Designing an antibody Fv against the head-to-tail stopper

The starting design is an antibody Fv, a paired heavy and light variable domain, set against the head-to-tail stopper protein. All binding effects described here, like the structures, come from computer prediction and not from laboratory measurement.

Target: MERIDEDTVTFVKIGKGGRSDRGIPQAVEESSEDVEWCSFQPLGVHYHVTDVSLPDATDRCLAPPVPAAIECKAGDKLTFHGVSHLVLGVRDHWDKGKLQHLTVITKRWEQ

Starting design: VH: DVQLQESGPSLVKPSQTLSLTCSVTGDSISRKYWSWIRKFPGNRLEYMGFVSYQGPTSYNPSLKSRISITRDTSKNQYYLDLNSVTTEDTATYYCANVSPRYWGQGTLVTVSA VL: DIVLTQSPATLSVTPGNSVSLSCRASQSVSKQLHWYQQKSHESPRLLIKYASELMSGIPSRFSGSGSGTDFTLSINSVETEDFGMYFCQQAGGLPFTFGGGTKLEIK

The predicted pose of the binder on its target:
């Protein structure tokens, strides 16, 4: 089992659902999984997000290469310490031909 | 729904390269991970490896010198090449997503002289 | 590699009775353990993910339990359509691996 840090983060897969009263697509939770051994980190003032990350990113999660993290995509949700975070993007990190971890870029979502 | 379909030869001679195609419909391969899995006679399953949408691959070490998984996003297809096959490579080959949850129907490949 | 040992290799049961299938991992996979059913001439079907989460469309007579190294698939009141092969698969460490399978057959 790959261990990055001691955090357990809930990965929530979000699907396309119906529409709100204003015609906006409604997100629906399809499944969730707790992923152990993550590192959930606030982005510091020195962090510069590349052009694939949104400028309003607030946090990142480094996750071991389990299917929930591998299949994580923009629009999914992470929950950590009771706080929900919107996934803005995911990057895979490879070393010596082996998938080492996923970096999930998020922004804090109220509630 | 995502659908996967294997295609390729059903008979391959020893020492040749086994080459298979997976055609994916209902989803784009350009943002996800895609895998190959095989089932030997006697019902033993082996997770062969997967390819990242960014290009890198993760292979089962038992196959690392012989296996290549590649993709063509314009055709929404990905491929298995297995070099230097022997009769021990006779199996039903499945394409699948990385989980795996979505599986192709499988294609039996027999390796014999 | 993480080795998954399934037992028994074959399990004969009369429909209506309940069974438990075992999967043991050579090292901890936490809850990263999935169960598949495969009938003759079909592709594997995911029954349970993350040790205990029943997939949509799978009958409630199926359940899973365990964490770490010791996992169980239970089928309450086996039906005739349940006969076939059952595999566990770990996703806690690369390469991902499958157990050797348990054949569930009519007694």
């Amino acid at each position: 089992m790959e261990r990055i840090d001691e955090d357990t983060v809930t990965f929530v897969k979000i699907g396309k659902g119906g529409r709100s009263d204003r015609g906006i697509p409604q997100a629906v939770e399809e499944s969730s999984e707790d992923v152990e051994w993550c590192s959930f980190q606030p982005l510091g003032v020195h962090y510069h997000v590349t052009d694939v990350s949104l400028p309003d990113a607030t946090d990142r999660c480094l996750a071991p290469p389990v299917p929930a993290a591998i299949e994580c995509k923009a629009g999914d949700k992470l929950t950590f310490h009771g706080v929900s975070h919107l996934v803005l993007g995911v990057r895979d990190h490879w070393d010596k031909g082996k998938l080492q971890h996923l970096t999930v870029i998020t922004k804090r979502w109220e509630q | 729904d995502v659908q996967l379909q294997e295609s390729g030869p059903s008979l391959v001679k020893p020492s040749q390269t086994l080459s298979l195609t997976c055609s994916v419909t209902g989803d784009s391969i350009s943002r996800k991970y895609w895998s190959w899995i095989r089932k030997f006679p006697g019902n033993r399953l082996e997770y062969m490896g997967f390819v990242s949408y960014q290009g890198p691959t993760s292979y089962n070490p038992s196959l690392k010198s012989r296996i290549s998984i590649t993709r063509d996003t314009s055709k929404n297809q990905y491929y298995l090449d297995l070099n230097s096959v022997t009769t021990e490579d006779t199996a039903t080959y499945y394409c699948a997503n990385v989980s795996p949850r979505y599986w192709g129907q499988g294609t039996l490949v027999t390796v014999s002289a | 590699d993480i080795v998954l040992t399934q037992s028994p290799a074959t399990l004969s049961v009369t429909p209506g009775n309940s069974v438990s299938l075992s999967c043991r991992a050579s090292q901890s996979v936490s809850k990263q353990l999935h169960w598949y059913q495969q009938k003759s001439h079909e592709s594997p079907r995911l029954l349970i993910k993350y040790a205990s989460e029943l997939m949509s469309g799978i009958p409630s007579r199926f359940s899973g339990s365990g964490s770490g190294t010791d996992f169980t698939l239970s089928i309450n009141s086996v039906e005739t359509e349940d006969f076939g092969m059952y595999f566990c698969q770990q996703a806690g460490g690369l390469p991902f691996t499958f157990g050797g399978g348990t054949k569930l057959e009519i007694k």

Residues are numbered sequentially along each chain, without an antibody numbering scheme. Binder residues are marked heavy-chain or light-chain, and all others belong to the target.

The heavy chain lies against the target's strands, with heavy-chain Tyr33 hydrogen bonding to Asp92 and the CDR-H2 loop covering Trp94 and Leu99. CDR-H3 meets the helical residues Ile70 and Glu71. On the light chain, CDR-L3 rests on Pro65 and Pro67, while CDR-L1 and CDR-L2 face an acidic strand carrying Glu33 and Glu36. Each round makes its swaps on the incumbent, the best design so far.

Round 1. The light-chain Ala91Leu form is predicted to grip the target less tightly than the starting design. The original alanine, in CDR-L3, sits against the ring of Pro67. With leucine, the model finds no reliable placement for the binder, so the new contacts are unknown. A plausible reading is that a larger side chain has too little room here.

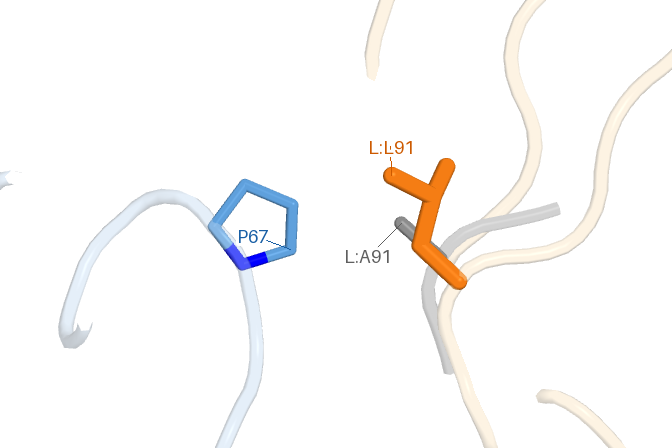
Light-chain Ala91Leu beside target Pro67, with the old side chain gray, the new one orange and target residues blue. The close-ups each come from a single predicted structure, whose polar contacts are dashed; only those that persist from model to model count as bonds in the text.

Round 2. In silico, the heavy-chain Tyr33Leu variant's affinity declines relative to the incumbent. This CDR-H1 tyrosine lies against Ile70 and Asp92 and hydrogen bonds to the latter. Leucine keeps the hydrophobic character but has neither ring nor hydroxyl, and so is probably a poor partner for a surface that is part nonpolar and part acidic. The variant's pose is too uncertain to confirm this.

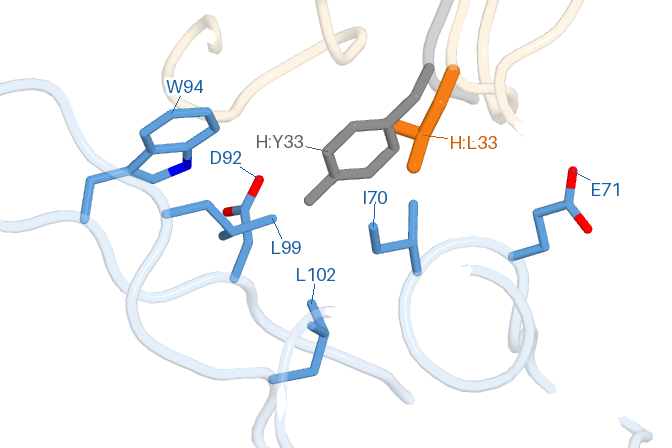
Heavy-chain Tyr33Leu, overlaid on the earlier design's pose, near target Ile70, Asp92, Trp94 and Leu99.

Round 3. Predicted engagement of the target intensifies with heavy-chain Ser58Asp. The serine, in CDR-H2, touches only Trp94. Aspartate keeps that contact, reaches Lys98 and hydrogen bonds to the backbone of Leu99. A carboxylate is a good acceptor for a backbone NH, and the nearby lysine may make its charge welcome. These gains apparently outweigh the loss, in this model, of the bond from heavy-chain Tyr53 to the Val90 backbone. The variant becomes the incumbent.

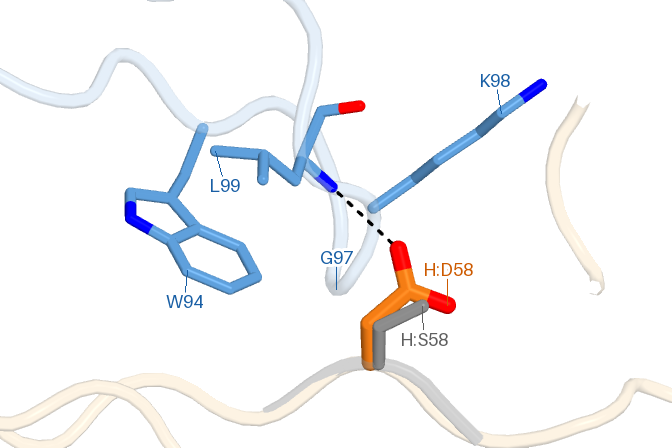
Heavy-chain Ser58Asp with target Trp94, Gly97, Lys98 and Leu99.

Round 4. The light-chain Tyr50Met form is expected to grip the target more tightly. In the incumbent, this CDR-L2 tyrosine lies along Glu33 and Asp34 and hydrogen bonds to the Asp34 backbone. Methionine touches only Glu33, and light-chain Lys49 loses its bond to Ser31. The contacts therefore do not explain the gain, although a slim, flexible side chain may settle against the strand more easily than a rigid ring. The swap is kept.

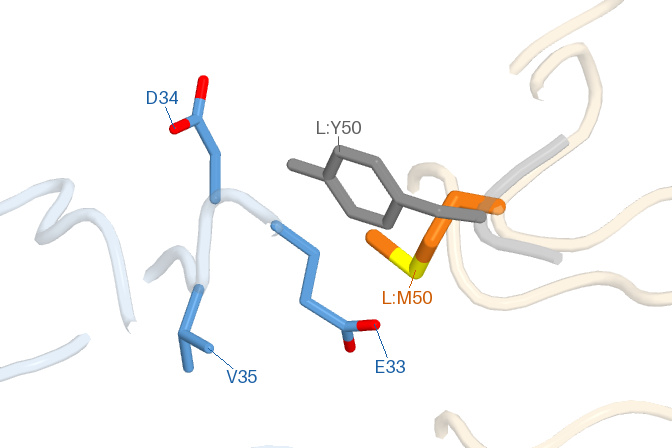
Light-chain Tyr50Met beside target Glu33, Asp34 and Val35.

Round 5. With heavy-chain Phe50Ile and heavy-chain Pro56Arg together, computed affinity improves over the incumbent. Both lie in CDR-H2. Isoleucine only grazes Leu99, which the phenylalanine covered, but heavy-chain Tyr33 now reaches that leucine. Arginine takes over the proline's contact with Trp94, and its long chain and flat charged tip are well suited to lying on an aromatic ring. Meanwhile heavy-chain Ser52 and Gln54 lose their hydrogen bonds to Asp92, and heavy-chain Val98 leaves Glu71. Better packing may compensate, but neither swap can be credited alone. Both are carried forward.

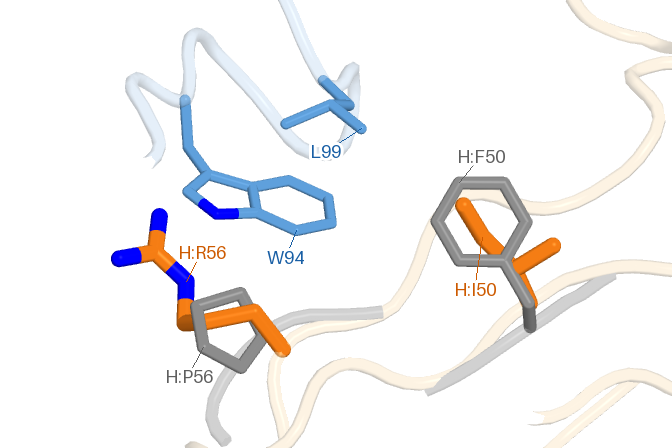
Heavy-chain Phe50Ile and Pro56Arg with target Trp94 and Leu99.

Round 6. Modelled engagement by the heavy-chain Arg56Gln variant persists essentially unchanged. Glutamine rests on Trp94 as arginine does, which suggests that the contact does not depend on a positive charge. Heavy-chain Ser99 loses its hydrogen bond to Glu71 at no evident cost. The incumbent keeps its arginine.

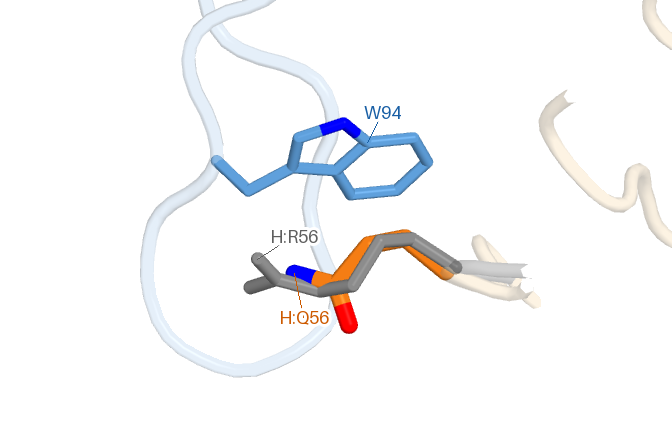
Heavy-chain Arg56Gln against target Trp94.

Round 7. The light-chain Gly93Ser form is predicted to grip the target about as tightly as the incumbent. The glycine, in CDR-L3, has no consistent contact, and serine merely brushes Met1 at the target's N-terminus. So small an addition at the rim probably buries too little surface to matter. It is not adopted.

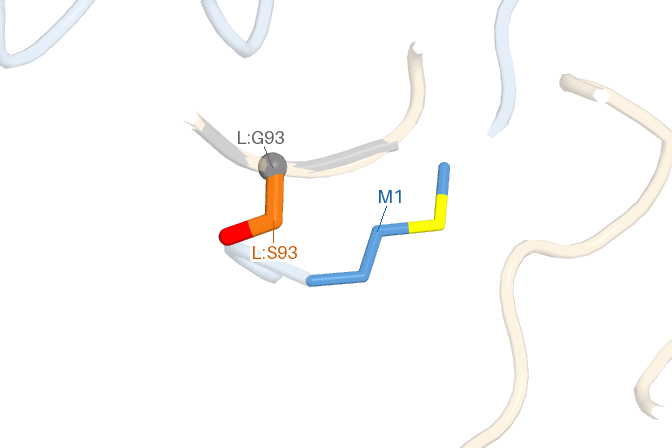
Light-chain Gly93Ser near target Met1.

Round 8. In silico, the variant with heavy-chain Tyr53Lys and light-chain Val29Lys is on par with the incumbent in affinity. The CDR-H2 tyrosine, whose bond to the Val90 backbone is present again in the incumbent, gives way to a lysine that only skims Cys72. In CDR-L1, the valine's faint touch on Met1 disappears, as does the packing of light-chain Ser30 on that residue. Neither lysine finds an acidic partner. Unless the effects cancel, the lost contacts seem to be minor. Neither swap is kept.

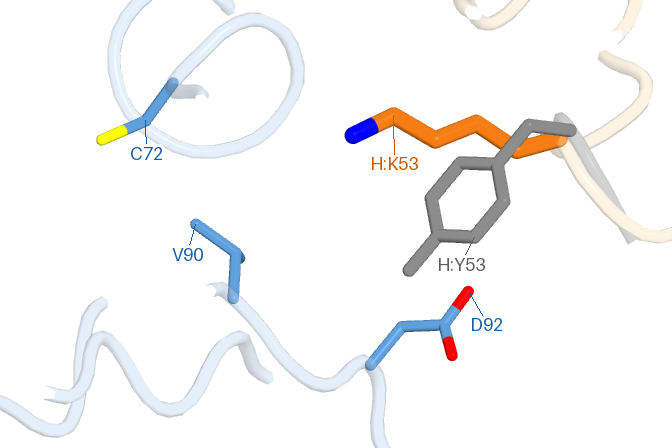
Heavy-chain Tyr53Lys with target Cys72, Val90 and Asp92.

Round 9. Predicted engagement wanes sharply when heavy-chain Tyr33Arg is combined with heavy-chain Tyr53Glu. Arginine forms a salt bridge with Asp92, touches Ile70 and bonds to its backbone, but gives up the tyrosine's contact with Leu99. The glutamate loses the Val90 bond and finds no lasting replacement. CDR-H3 even gains backbone bonds to Glu71, yet these polar additions do not rescue the design. Losing the ring at heavy-chain position 33 is a likely cause, in line with round 2, though the glutamate may contribute. The incumbent stands.

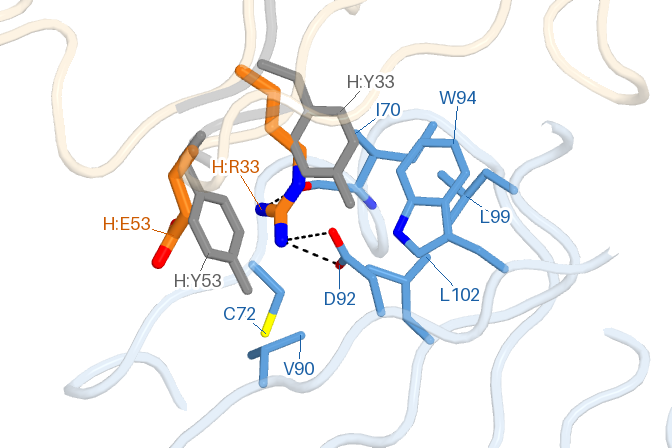
Heavy-chain Tyr33Arg and Tyr53Glu among target Ile70, Val90, Asp92, Trp94 and Leu99.

Round 10. The heavy-chain Arg56Leu form is expected to grip the target just about as tightly. Leucine also lies on Trp94, and the bond from heavy-chain Ser99 to Glu71 again lapses without apparent penalty. Charged, polar and nonpolar side chains thus serve similarly at heavy-chain position 56, presumably because each can cover the tryptophan. Arginine stays.

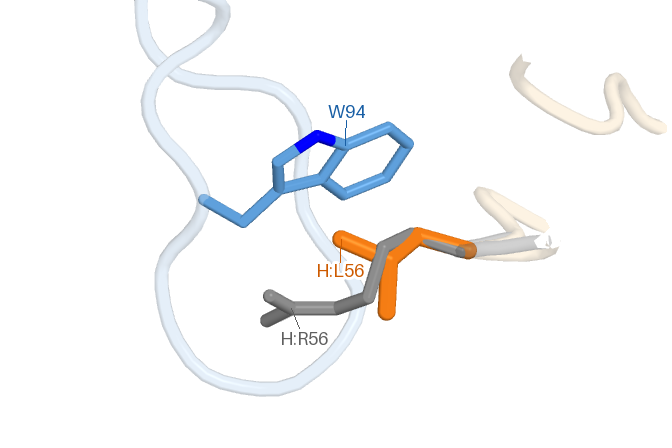
Heavy-chain Arg56Leu against target Trp94.

Round 11. The light-chain Ala91Gln variant's computed affinity declines relative to the incumbent. Glutamine still touches Pro67 but gains no hydrogen bond for its amide. The bond from heavy-chain Ser99 to Glu71 also goes, though that loss was tolerated earlier. Since both leucine and glutamine fare worse than alanine, size is the more likely problem. Alanine is retained.

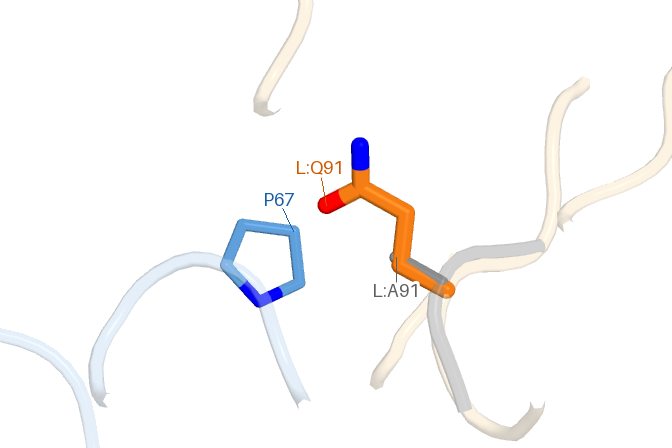
Light-chain Ala91Gln beside target Pro67.

Round 12. Modelled engagement holds roughly steady with heavy-chain Tyr53Asp. The swap removes the bond to the Val90 backbone and puts a negative charge near Asp92. Repulsion would be expected, and the contacts do not show why it costs so little. The tolerance of an acid here lends some support to the arginine being the main problem in round 9. The incumbent is unchanged.

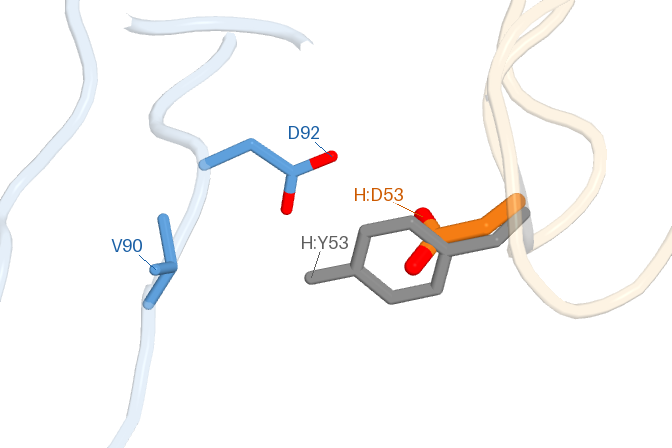
Heavy-chain Tyr53Asp near target Val90 and Asp92.

Round 13. The light-chain Phe96Gly form is predicted to grip the target far less tightly. This CDR-L3 phenylalanine packs against Pro67, a favorable pairing of aromatic and proline rings. Glycine leaves no stable contact, and light-chain Leu94 also comes away from Pro65. The ring therefore seems both to cover the target and to support its own loop, and a new bond from heavy-chain Tyr53 to Asp92 does not make up for it. Phenylalanine stays.

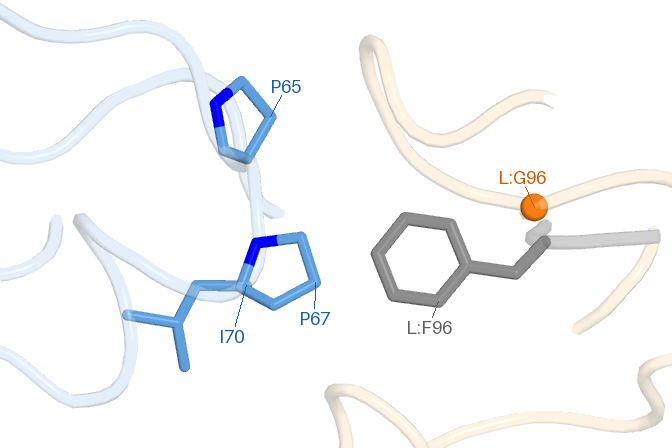
Light-chain Phe96Gly with target Pro65, Pro67 and Ile70.

Round 14. In silico, the heavy-chain Ser99Glu variant's affinity is about level with the incumbent's. The CDR-H3 serine hydrogen bonds to Glu71. Glutamate instead packs against Pro67 while bringing its charge close to Glu33 and Glu71. The added packing may offset the repulsion, and the serine's bond again looks dispensable. The swap is not taken up.

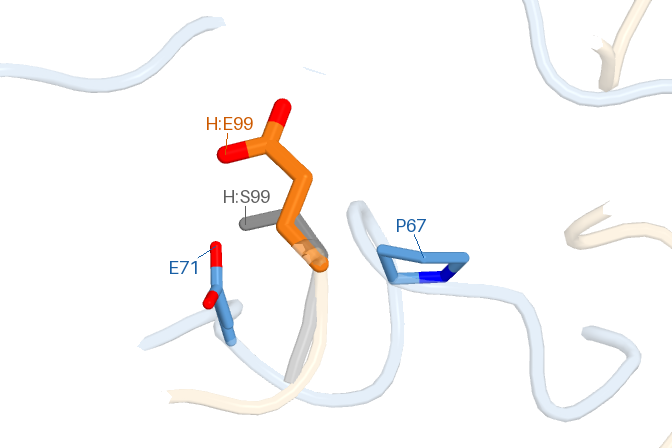
Heavy-chain Ser99Glu near target Pro67 and Glu71.

Round 15. With heavy-chain Tyr53Phe and light-chain Leu94Lys, predicted engagement wanes steeply. No dependable pose emerges, so only the old contacts can guide us. Phenylalanine lacks the hydroxyl available for bonding to Val90, while lysine puts a charge where the CDR-L3 leucine lies against the nonpolar Pro65 and Leu99. Because heavy-chain position 53 has tolerated larger changes, the lysine is the stronger suspect, but it is not tested alone. Both swaps are dropped.

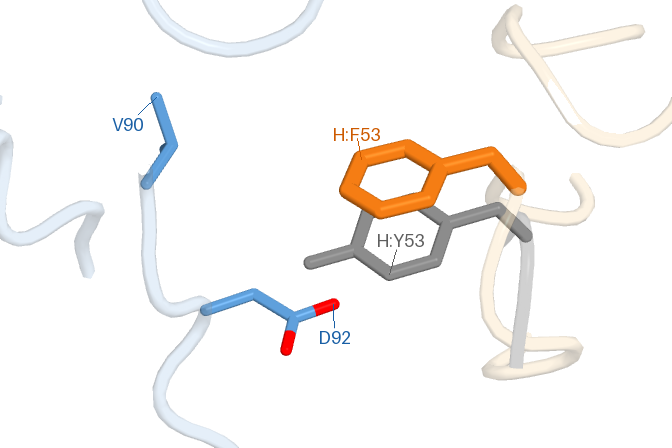
Heavy-chain Tyr53Phe, overlaid on the earlier design's pose, near target Val90 and Asp92.

Round 16. The light-chain Leu94Ala form is expected to grip the target less tightly. Alanine reaches neither Pro65 nor Leu99 and makes only glancing contact with Lys98. Heavy-chain Val98 picks up Pro67, evidently without repaying the loss. Together with round 15, this suggests that light-chain position 94 needs both bulk and hydrophobicity. Leucine remains.

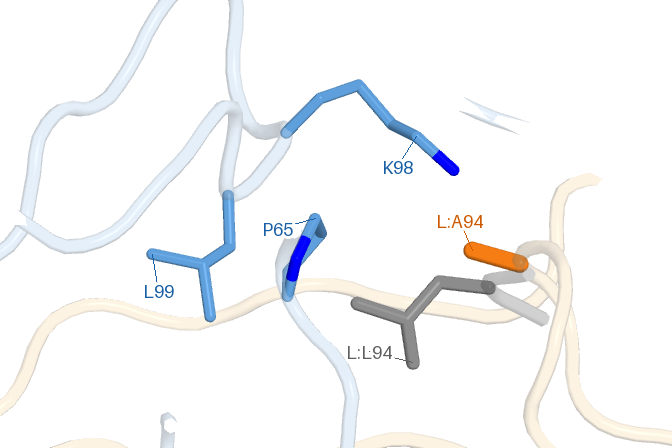
Light-chain Leu94Ala with target Pro65, Lys98 and Leu99.

Round 17. Combining heavy-chain Val98Ile with light-chain Met50Arg lowers computed affinity far below the incumbent's. In CDR-H3, isoleucine keeps the valine's contact with Ile70 and adds Glu71, while heavy-chain Ser99 loses its bond to that glutamate. Arginine lies along Glu33 and Asp34 and bonds to the Asp34 backbone, much as the earlier tyrosine did, but forms no salt bridge. The contacts offer no clear explanation. Crowding or a poorly compensated charge is possible, and the two swaps cannot be separated. Neither is kept.

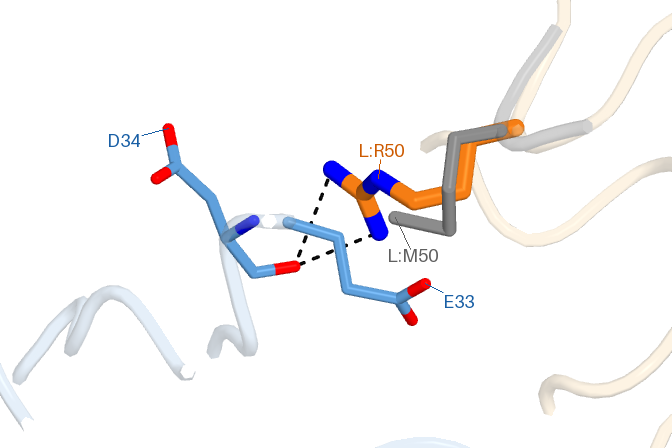
Light-chain Met50Arg beside target Glu33 and Asp34.

The best design overall is the incumbent from round 5, carrying heavy-chain Phe50Ile, Pro56Arg and Ser58Asp with light-chain Tyr50Met. It is predicted to bind far better than the start, and its interface is modelled with confidence.

Final design: VH: DVQLQESGPSLVKPSQTLSLTCSVTGDSISRKYWSWIRKFPGNRLEYMGIVSYQGRTDYNPSLKSRISITRDTSKNQYYLDLNSVTTEDTATYYCANVSPRYWGQGTLVTVSA VL: DIVLTQSPATLSVTPGNSVSLSCRASQSVSKQLHWYQQKSHESPRLLIKMASELMSGIPSRFSGSGSGTDFTLSINSVETEDFGMYFCQQAGGLPFTFGGGTKLEIK

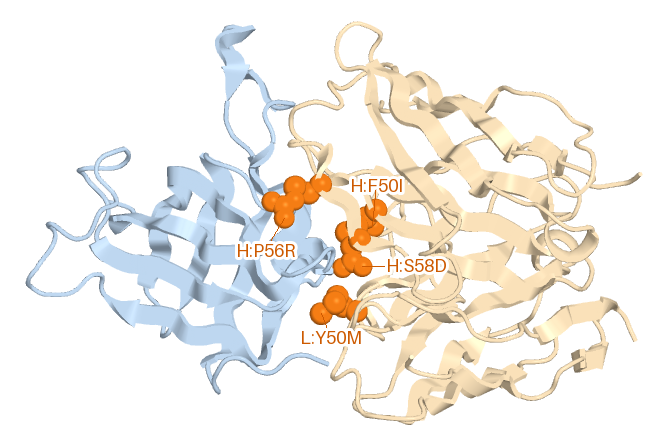
The whole final complex, with the target pale blue, the binder pale orange and the side chains that differ from the start as orange spheres.

What does this target want from a binder? The predictions favor close cover of its nonpolar residues. Around Pro65, Pro67 and Leu99, that means an aromatic ring at light-chain 96, a sizeable hydrophobic side chain at light-chain 94 and a small one at light-chain 91. They also favor tyrosine at heavy-chain 33, where it spans Ile70 and Leu99 while bonding to Asp92.

Near Lys98 and the Leu99 backbone, aspartate is preferred to serine at heavy-chain 58, and beside Glu33, methionine is preferred to tyrosine at light-chain 50. Isoleucine at heavy-chain 50 is supported only jointly with the replacement of heavy-chain Pro56, where arginine, glutamine and leucine cover Trp94 about equally well. Heavy-chain 53 and 99 and light-chain 93 appear more forgiving.

The predictions argue against enlarging light-chain Ala91, shrinking light-chain Leu94 or Phe96, and giving up heavy-chain Tyr33. They also give no support to adding positive charge simply because the target is acidic, or to assuming that more hydrogen bonds make a better design.